The target is the exodeoxyribonuclease 7 small subunit from a Syntrophomonadaceae bacterium.

Target sequence: MSFEKDYNRLQEIVKKLEEGDLPLQTSLELFEEGIGLFRRCQEELSKAEGKISQLIKSVDQGWEPVPLDLTGGRERD

Starting antibody Fv, numbered sequentially along each chain: VH: EVQLQQSGAELVKPGASVKLSCTASGFDFDYYLFHWVKQRPEQGLEWIGRILPIVGVERYDPKFQGKATITADTSSNSAYLQVSSLTSEDTAVYYCARYLLLDISMDYWGQGTSVTVSS VL: DIQMTQTTSSLSASLGDRVTISCRASQDISKYLNWYQQKPDGTVKLLIYYTSKLFSGVPSRFSGSGSGTDYSLTISNLEQEDVATYFCQQVYDSPFTFGGGTKLEIK

This is the structural model for those sequences.
């Protein structure tokens, strides 16, 4: 599931609820789905924050000096 | 293409339980509800209940409360119906159907699973 | 529980006919009424939702109407493939009950 699909679906649900004139049962089910989608969107944002924090830590730690004798002579290709 | 593939026919003994499956493909499983419908031989359709997989919430017709248990597994794109304490009254075809909440309809149905309870 | 009644359990008509199938709710369901077709092999398909909205891929010879407690499905220009049992269902309040069905046969 992609964040964009969930977000777009949540927007459709909110629009449907704002239009009103729905059976109570349908409104409750739309609200339940909306809460589920909202929570899933929050989880994806938290994962993105975690990845950004890992990248920031990598940049802040900088380059570790590579000992000259460990990198000498080895080629990947 | 939207598909709901139901598990195969069951021949079971009174007092046992059966678990029927309904596997979805061709759409995003979490954006729909899944309803279960019972049809006894030569009779009409009875709504059993439904599940909303994204939050795991089910609702039932009160007459199936305790008889039927509906579950879902998003990782396998599957909904399940368990019918317990089987009697001859449970001999039926059981349908699953996708429910589109925005249109308020059971828009695609599985092929049905025949359950026969015999002693 | 909302009871749905289809008083005609069986209907026989000729090819090309126009037939109307009735459905009555025990209370006002505010047009939250769907129609389904069950073929003899057991296959079930949605025809009409919200009283009159035609589901994708359904021939335009199918139409629905009604309000309050009284609803109907109309099939114009009846074709052999329309041999089926037709069910109404209210989706206004849980449990989402079905009518008893109307079996359509071609003479």

All structures and mutation effects described here come from computation, and none has been measured in an experiment.

The first candidate carries heavy-chain p.Asp28Glu and ranks about level with its parent, the starting design. Asp28, in CDR-H1, forms a salt bridge with target Lys5 and rests against target Met1. Glutamate, one methylene longer, keeps the salt bridge but loses the Met1 contact. The position appears to accept either acid, and the parent is retained.

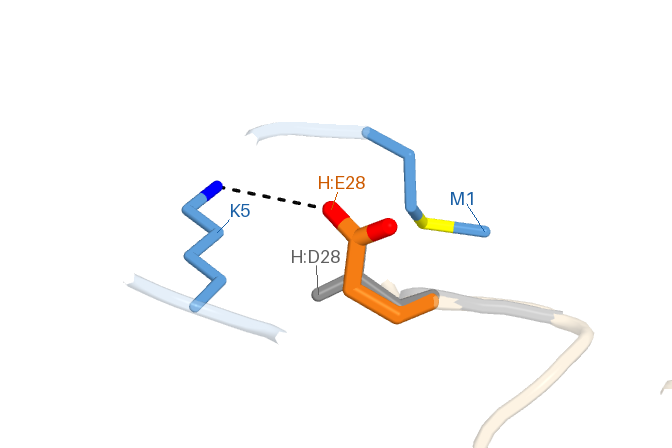
Heavy-chain p.Asp28Glu beside target Met1 and Lys5, with the old side chain in gray, the new one in orange and target residues in blue. In every panel, a dashed line is a polar contact in that particular model; the discussion ignores those that don't recur across predictions.

Heavy-chain p.Ser105Met, in CDR-H3, is predicted to strengthen binding. Neither serine nor methionine makes a lasting contact with the target. The differences lie elsewhere: heavy-chain Ile54 now reaches target Arg40, and heavy-chain Leu102 meets target Ile13. The larger, nonpolar side chain may help indirectly by changing how the loops settle, although the contacts do not establish this. The candidate becomes the parent.

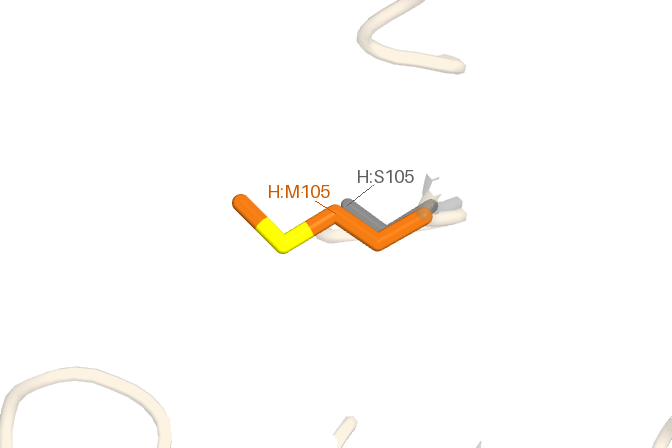
Heavy-chain p.Ser105Met, with no target residue near enough to be drawn.

With heavy-chain p.Asp28Trp, the next candidate ranks lower. The indole lies against target Lys5, but it cannot form aspartate's salt bridge, and the contact with target Met1 disappears. Lost charge pairing and poorly accommodated bulk are both possible causes, and this mutation alone cannot separate them. Asp28 stays.

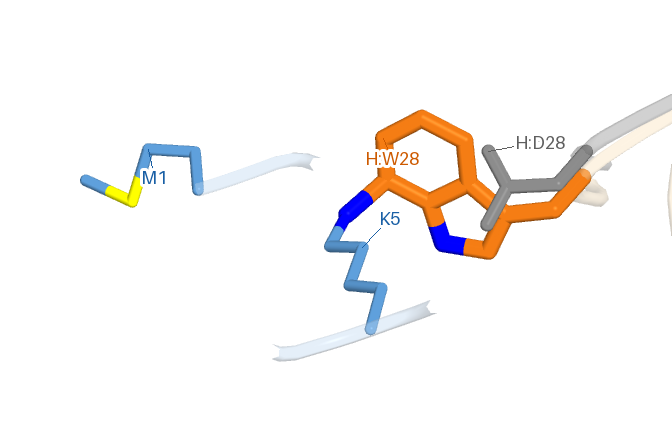
Heavy-chain p.Asp28Trp with target Met1 and Lys5.

In CDR-H2, heavy-chain p.Leu52Ile is computed to be favorable. Leucine lies against target Glu32 and Glu33, whereas isoleucine lies against Glu29 and Glu32 of the same helix. Nearby, heavy-chain Val55 gains contact with target Glu32, and heavy-chain Arg59 gives up its salt bridge to that residue and meets target Gln25. Glutamates offer nonpolar methylene groups as well as charge, and moving the side-chain branch closer to the backbone may fit the loop to that surface better. The mutation is carried forward despite the lost ion pair.

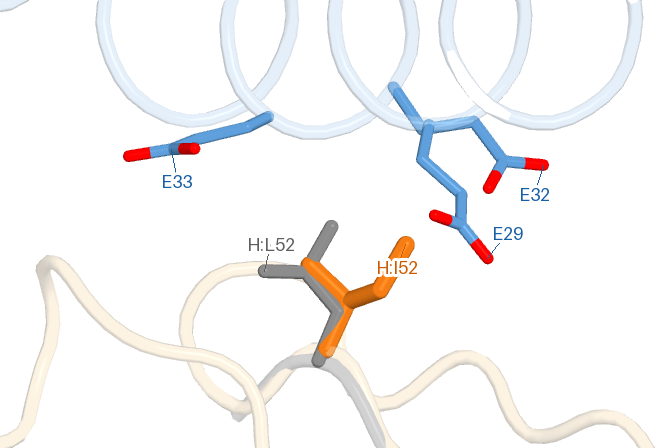
Heavy-chain p.Leu52Ile with target Glu29, Glu32 and Glu33.

A candidate combining light-chain p.Tyr32His and p.Val91Glu ranks worse. In CDR-L1, Tyr32 hydrogen-bonds to the backbone of target Asp21 and sits against target Pro23, both in a loop. The shorter histidine keeps only the proline contact. In CDR-L3, Val91 has no persistent target contact, and its replacement merely grazes Pro23, bringing a charge with no partner on the target. Heavy-chain Leu33, Val55 and Arg59 also lose their packing with target Glu29, Glu32 and Gln25, respectively. Either mutation could be responsible, and neither is kept.

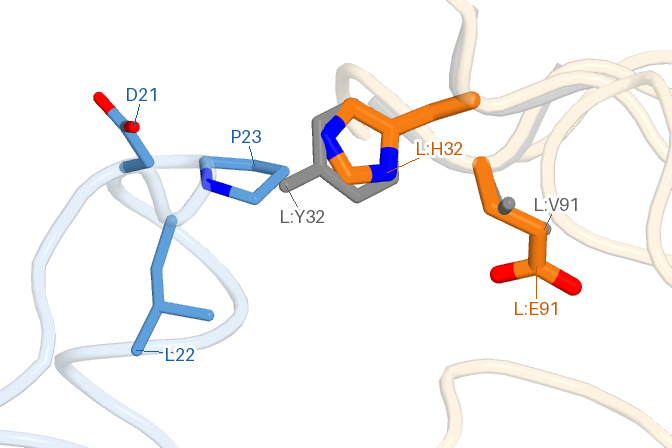
Light-chain p.Tyr32His and p.Val91Glu with target Asp21, Leu22 and Pro23.

Heavy-chain p.Leu101Tyr is predicted to weaken binding greatly. Leu101, in CDR-H3, nestles against target Glu29 and Leu30. Tyrosine loses Glu29 but touches target Ile13, Leu30 and Glu33, and it hydrogen-bonds to target Arg9 and Glu33. Meanwhile, heavy-chain Leu102 loses contact with Arg9, and heavy-chain Val55 with target Glu32. A plausible reading is that the long, rigid ring displaces its neighbors at a site better suited to leucine, so that new hydrogen bonds do not pay for the disturbance. The parent is unchanged.

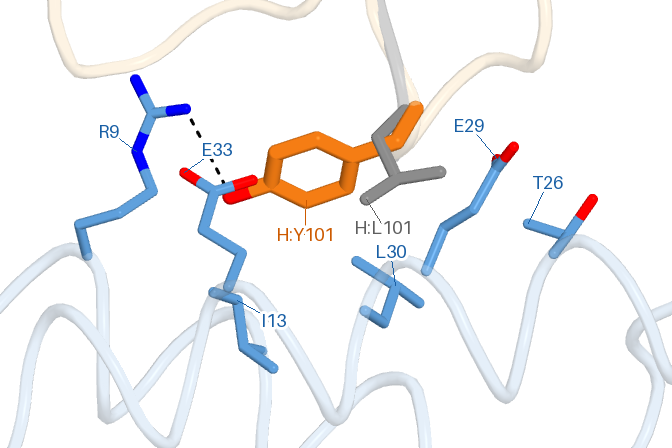
Heavy-chain p.Leu101Tyr with target Arg9, Ile13, Thr26, Glu29, Leu30 and Glu33.

Pairing heavy-chain p.Leu101Met with light-chain p.Tyr32Leu gives a candidate that ranks far lower. The complex cannot be modelled reliably, so the new side chains have no contacts that can be trusted. Methionine replaces the branched leucine beside target Glu29 and Leu30 with a flexible chain, while leucine lacks the hydroxyl that Tyr32 offers to the backbone of target Asp21. How much each contributes is unknown, and both are discarded.

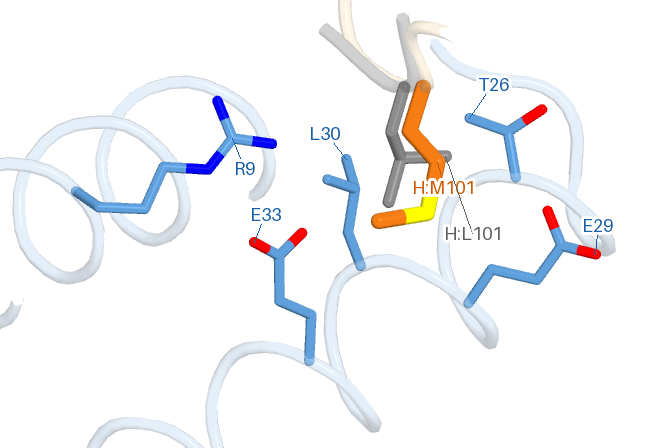
Heavy-chain p.Leu101Met with target Arg9, Thr26, Glu29, Leu30 and Glu33.

The CDR-H1 mutation heavy-chain p.Tyr31Phe is computed to be unfavorable. Phenylalanine preserves the packing against target Lys5, Arg9 and Leu37, as well as the hydrogen bond from its own backbone to Arg9. What vanishes is the hydrogen bonding to the side chain and backbone of target Asp6. Because the two residues differ only by a hydroxyl, the comparison points fairly directly to the value of that group. Tyr31 is retained.

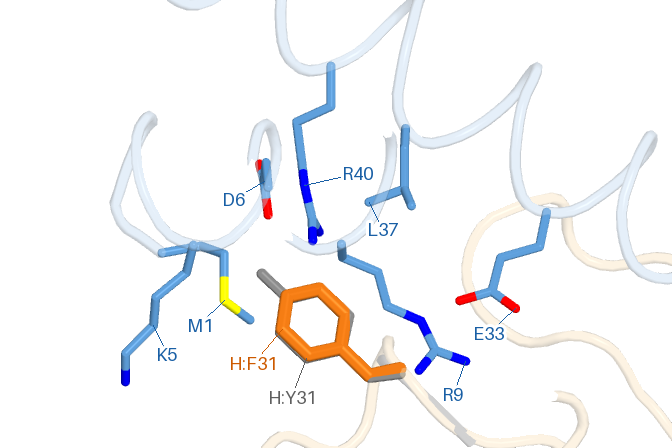
Heavy-chain p.Tyr31Phe with target Met1, Lys5, Asp6, Arg9, Glu33, Leu37 and Arg40.

Together, heavy-chain p.Leu100Asp and light-chain p.Phe96Leu rank higher than the parent. Position 100 in CDR-H3 has no regular contact with the target as either leucine or aspartate. In CDR-L3, Phe96 touches target Gln25, and the smaller leucine no longer does. The contacts therefore do not explain the gain, which might arise within the antibody, in loop shape or chain packing. Neither mutation can be credited alone, and both pass into the new parent.

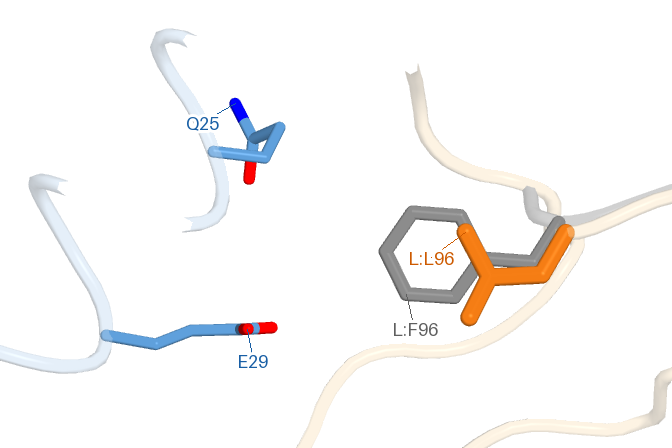
Light-chain p.Phe96Leu with target Gln25 and Glu29.

Light-chain p.Tyr92Trp leaves the ranking essentially unchanged. Both aromatic side chains lie against target Pro23 from CDR-L3. Proline rings commonly pair well with aromatic faces, and tyrosine seems already to supply as much surface as this one can use. The parent keeps Tyr92.

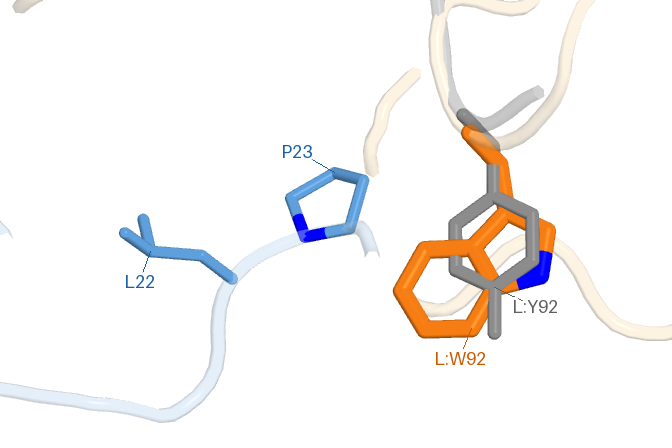
Light-chain p.Tyr92Trp with target Leu22 and Pro23.

Heavy-chain p.Asp28Ser is computed to be roughly neutral. The salt bridge with target Lys5 is lost, and serine only brushes that residue. The ion pair thus seems to contribute little, as is common where water competes for the charges. Although the parent has changed since tryptophan was tried here, this suggests that its penalty came more from bulk than from the missing charge. Asp28 remains.

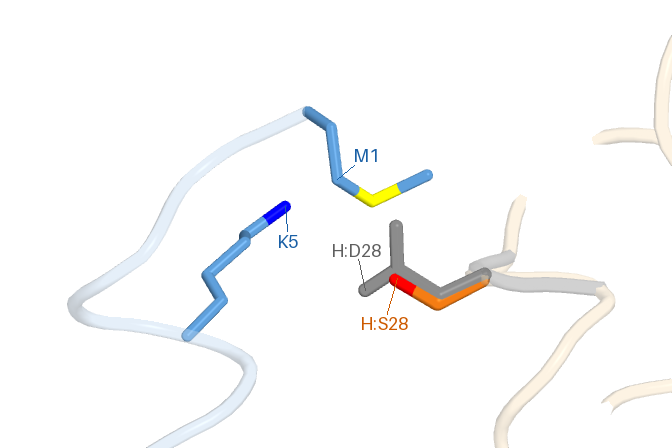
Heavy-chain p.Asp28Ser with target Met1 and Lys5.

The candidate with light-chain p.Val91Tyr ranks worse. In the current parent, Val91 lies just within reach of target Pro23 and Thr26. Tyrosine makes fuller contact with Pro23, but neighboring light-chain Tyr92 loses its own, while heavy-chain Leu102 picks up target Ile13. The new ring appears to compete for a surface that is already covered. Valine is kept.

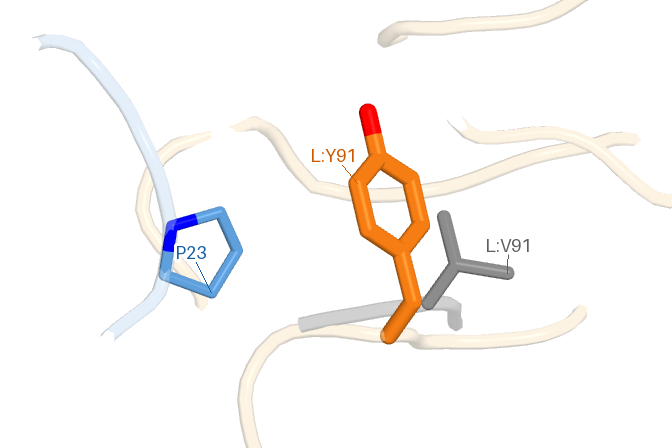
Light-chain p.Val91Tyr with target Pro23.

For light-chain p.Ser94Glu, in CDR-L3, the predicted effect on binding is negligible. Serine scarcely reaches target Gln25, whereas glutamate settles against it. However, the new carboxylate approaches the like charge of target Glu29, and heavy-chain Arg59 loses its hydrogen bond to Gln25. The gain and the costs may cancel, and the mutation is not adopted.

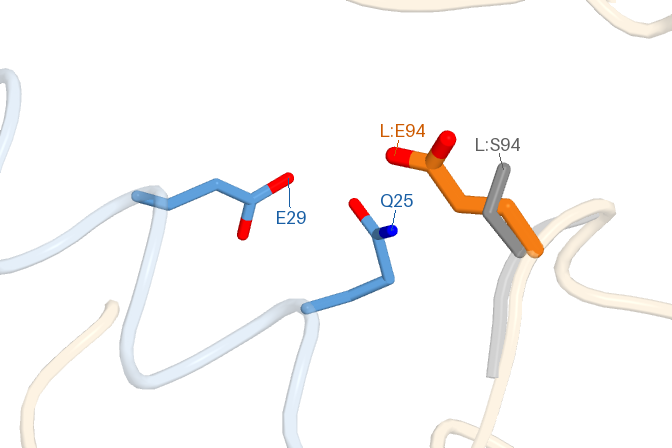
Light-chain p.Ser94Glu with target Gln25 and Glu29.

Heavy-chain p.Leu101Asp combined with light-chain p.Tyr32Asp is predicted to weaken binding. Asp101 keeps contact with target Leu30 and forms a salt bridge with target Arg9, but it loses target Glu29 and sits near the negative charge of target Glu33. Light-chain Asp32 loses the hydrogen bond to the backbone of target Asp21 and hardly reaches target Pro23. Heavy-chain Leu102 again gains target Ile13, so that contact is evidently no guarantee of improvement. Reduced nonpolar packing and charge repulsion may outweigh the new ion pair, though the blame cannot be divided between the mutations. The parent stands.

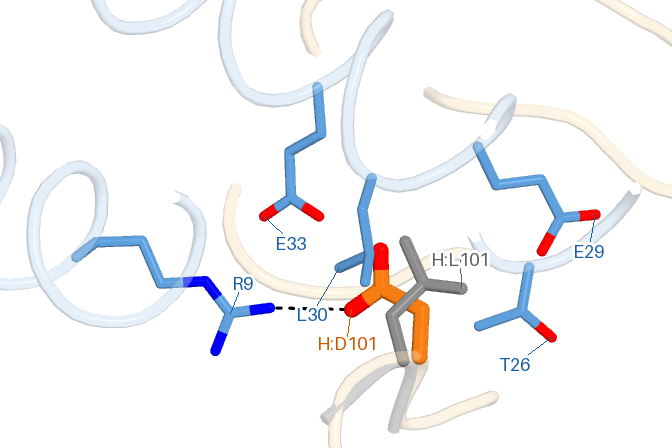
Heavy-chain p.Leu101Asp with target Arg9, Thr26, Glu29, Leu30 and Glu33.

Light-chain p.Asp93Glu ranks about the same as the parent. This CDR-L3 aspartate makes only glancing contact with target Gln25, and glutamate makes none that persists. With the charge conserved and little contact at stake, the lack of effect is unsurprising. Asp93 is retained.

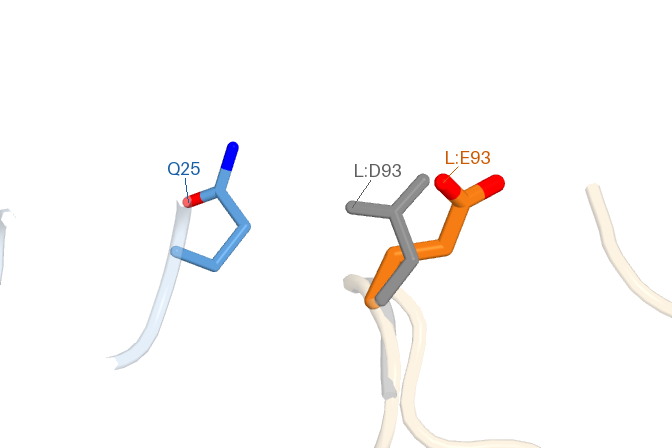
Light-chain p.Asp93Glu with target Gln25.

The best design overall carries heavy-chain p.Leu52Ile, p.Leu100Asp and p.Ser105Met with light-chain p.Phe96Leu. It ranks far higher than the starting design, and its interface is predicted with confidence.

Final sequence: VH: EVQLQQSGAELVKPGASVKLSCTASGFDFDYYLFHWVKQRPEQGLEWIGRIIPIVGVERYDPKFQGKATITADTSSNSAYLQVSSLTSEDTAVYYCARYDLLDIMMDYWGQGTSVTVSS VL: DIQMTQTTSSLSASLGDRVTISCRASQDISKYLNWYQQKPDGTVKLLIYYTSKLFSGVPSRFSGSGSGTDYSLTISNLEQEDVATYFCQQVYDSPLTFGGGTKLEIK

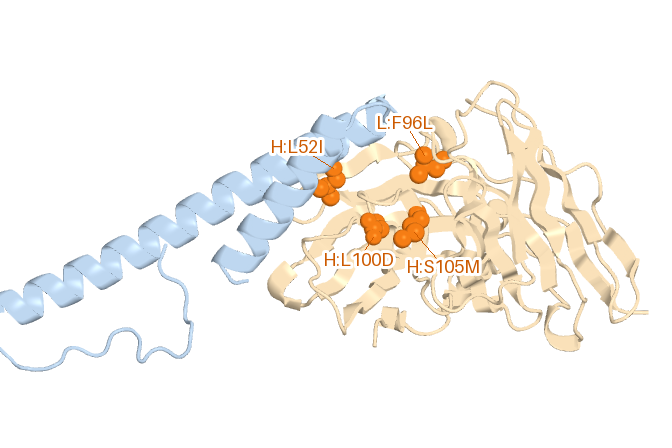
The whole final complex, with the target in pale blue, the binder in pale orange and the side chains that differ from the start as orange spheres.

Against this target, the predictions favor aliphatic side chains along the helices, supported by well-placed polar groups. Heavy-chain Leu101 fits against target Glu29 and Leu30, and isoleucine is preferred to leucine at heavy-chain position 52, beside target Glu29 and Glu32. Heavy-chain position 31 calls for tyrosine, whose ring meets target Lys5, Arg9 and Leu37 while its hydroxyl engages target Asp6. In the modelled complex, heavy-chain Leu33, Ile54, Val55, Leu102 and Ile104 extend the packing, and heavy-chain Asp30 and Arg50 pair with target Arg40 and Glu29, although none of these was varied.

At the target's loop, the predictions favor an aromatic residue at light-chain position 92 against Pro23, with the compact Val91 beside it. Light-chain Tyr32, which bonds to the backbone of target Asp21, is best kept, with the caveat that it was only ever replaced alongside another mutation. Away from direct contact, heavy-chain Met105 is favored, as is the pair of heavy-chain Asp100 and light-chain Leu96. Heavy-chain position 28 and light-chain positions 93 and 94 tolerate the small or acidic residues tried there. The changes to avoid are large rings at heavy-chain positions 28 and 101 or light-chain position 91, and removal of the hydroxyl from heavy-chain Tyr31. Added acids near target Glu29 and Glu33 show no predicted benefit, and a new hydrogen bond or salt bridge is unlikely to help if it comes at the expense of the existing fit.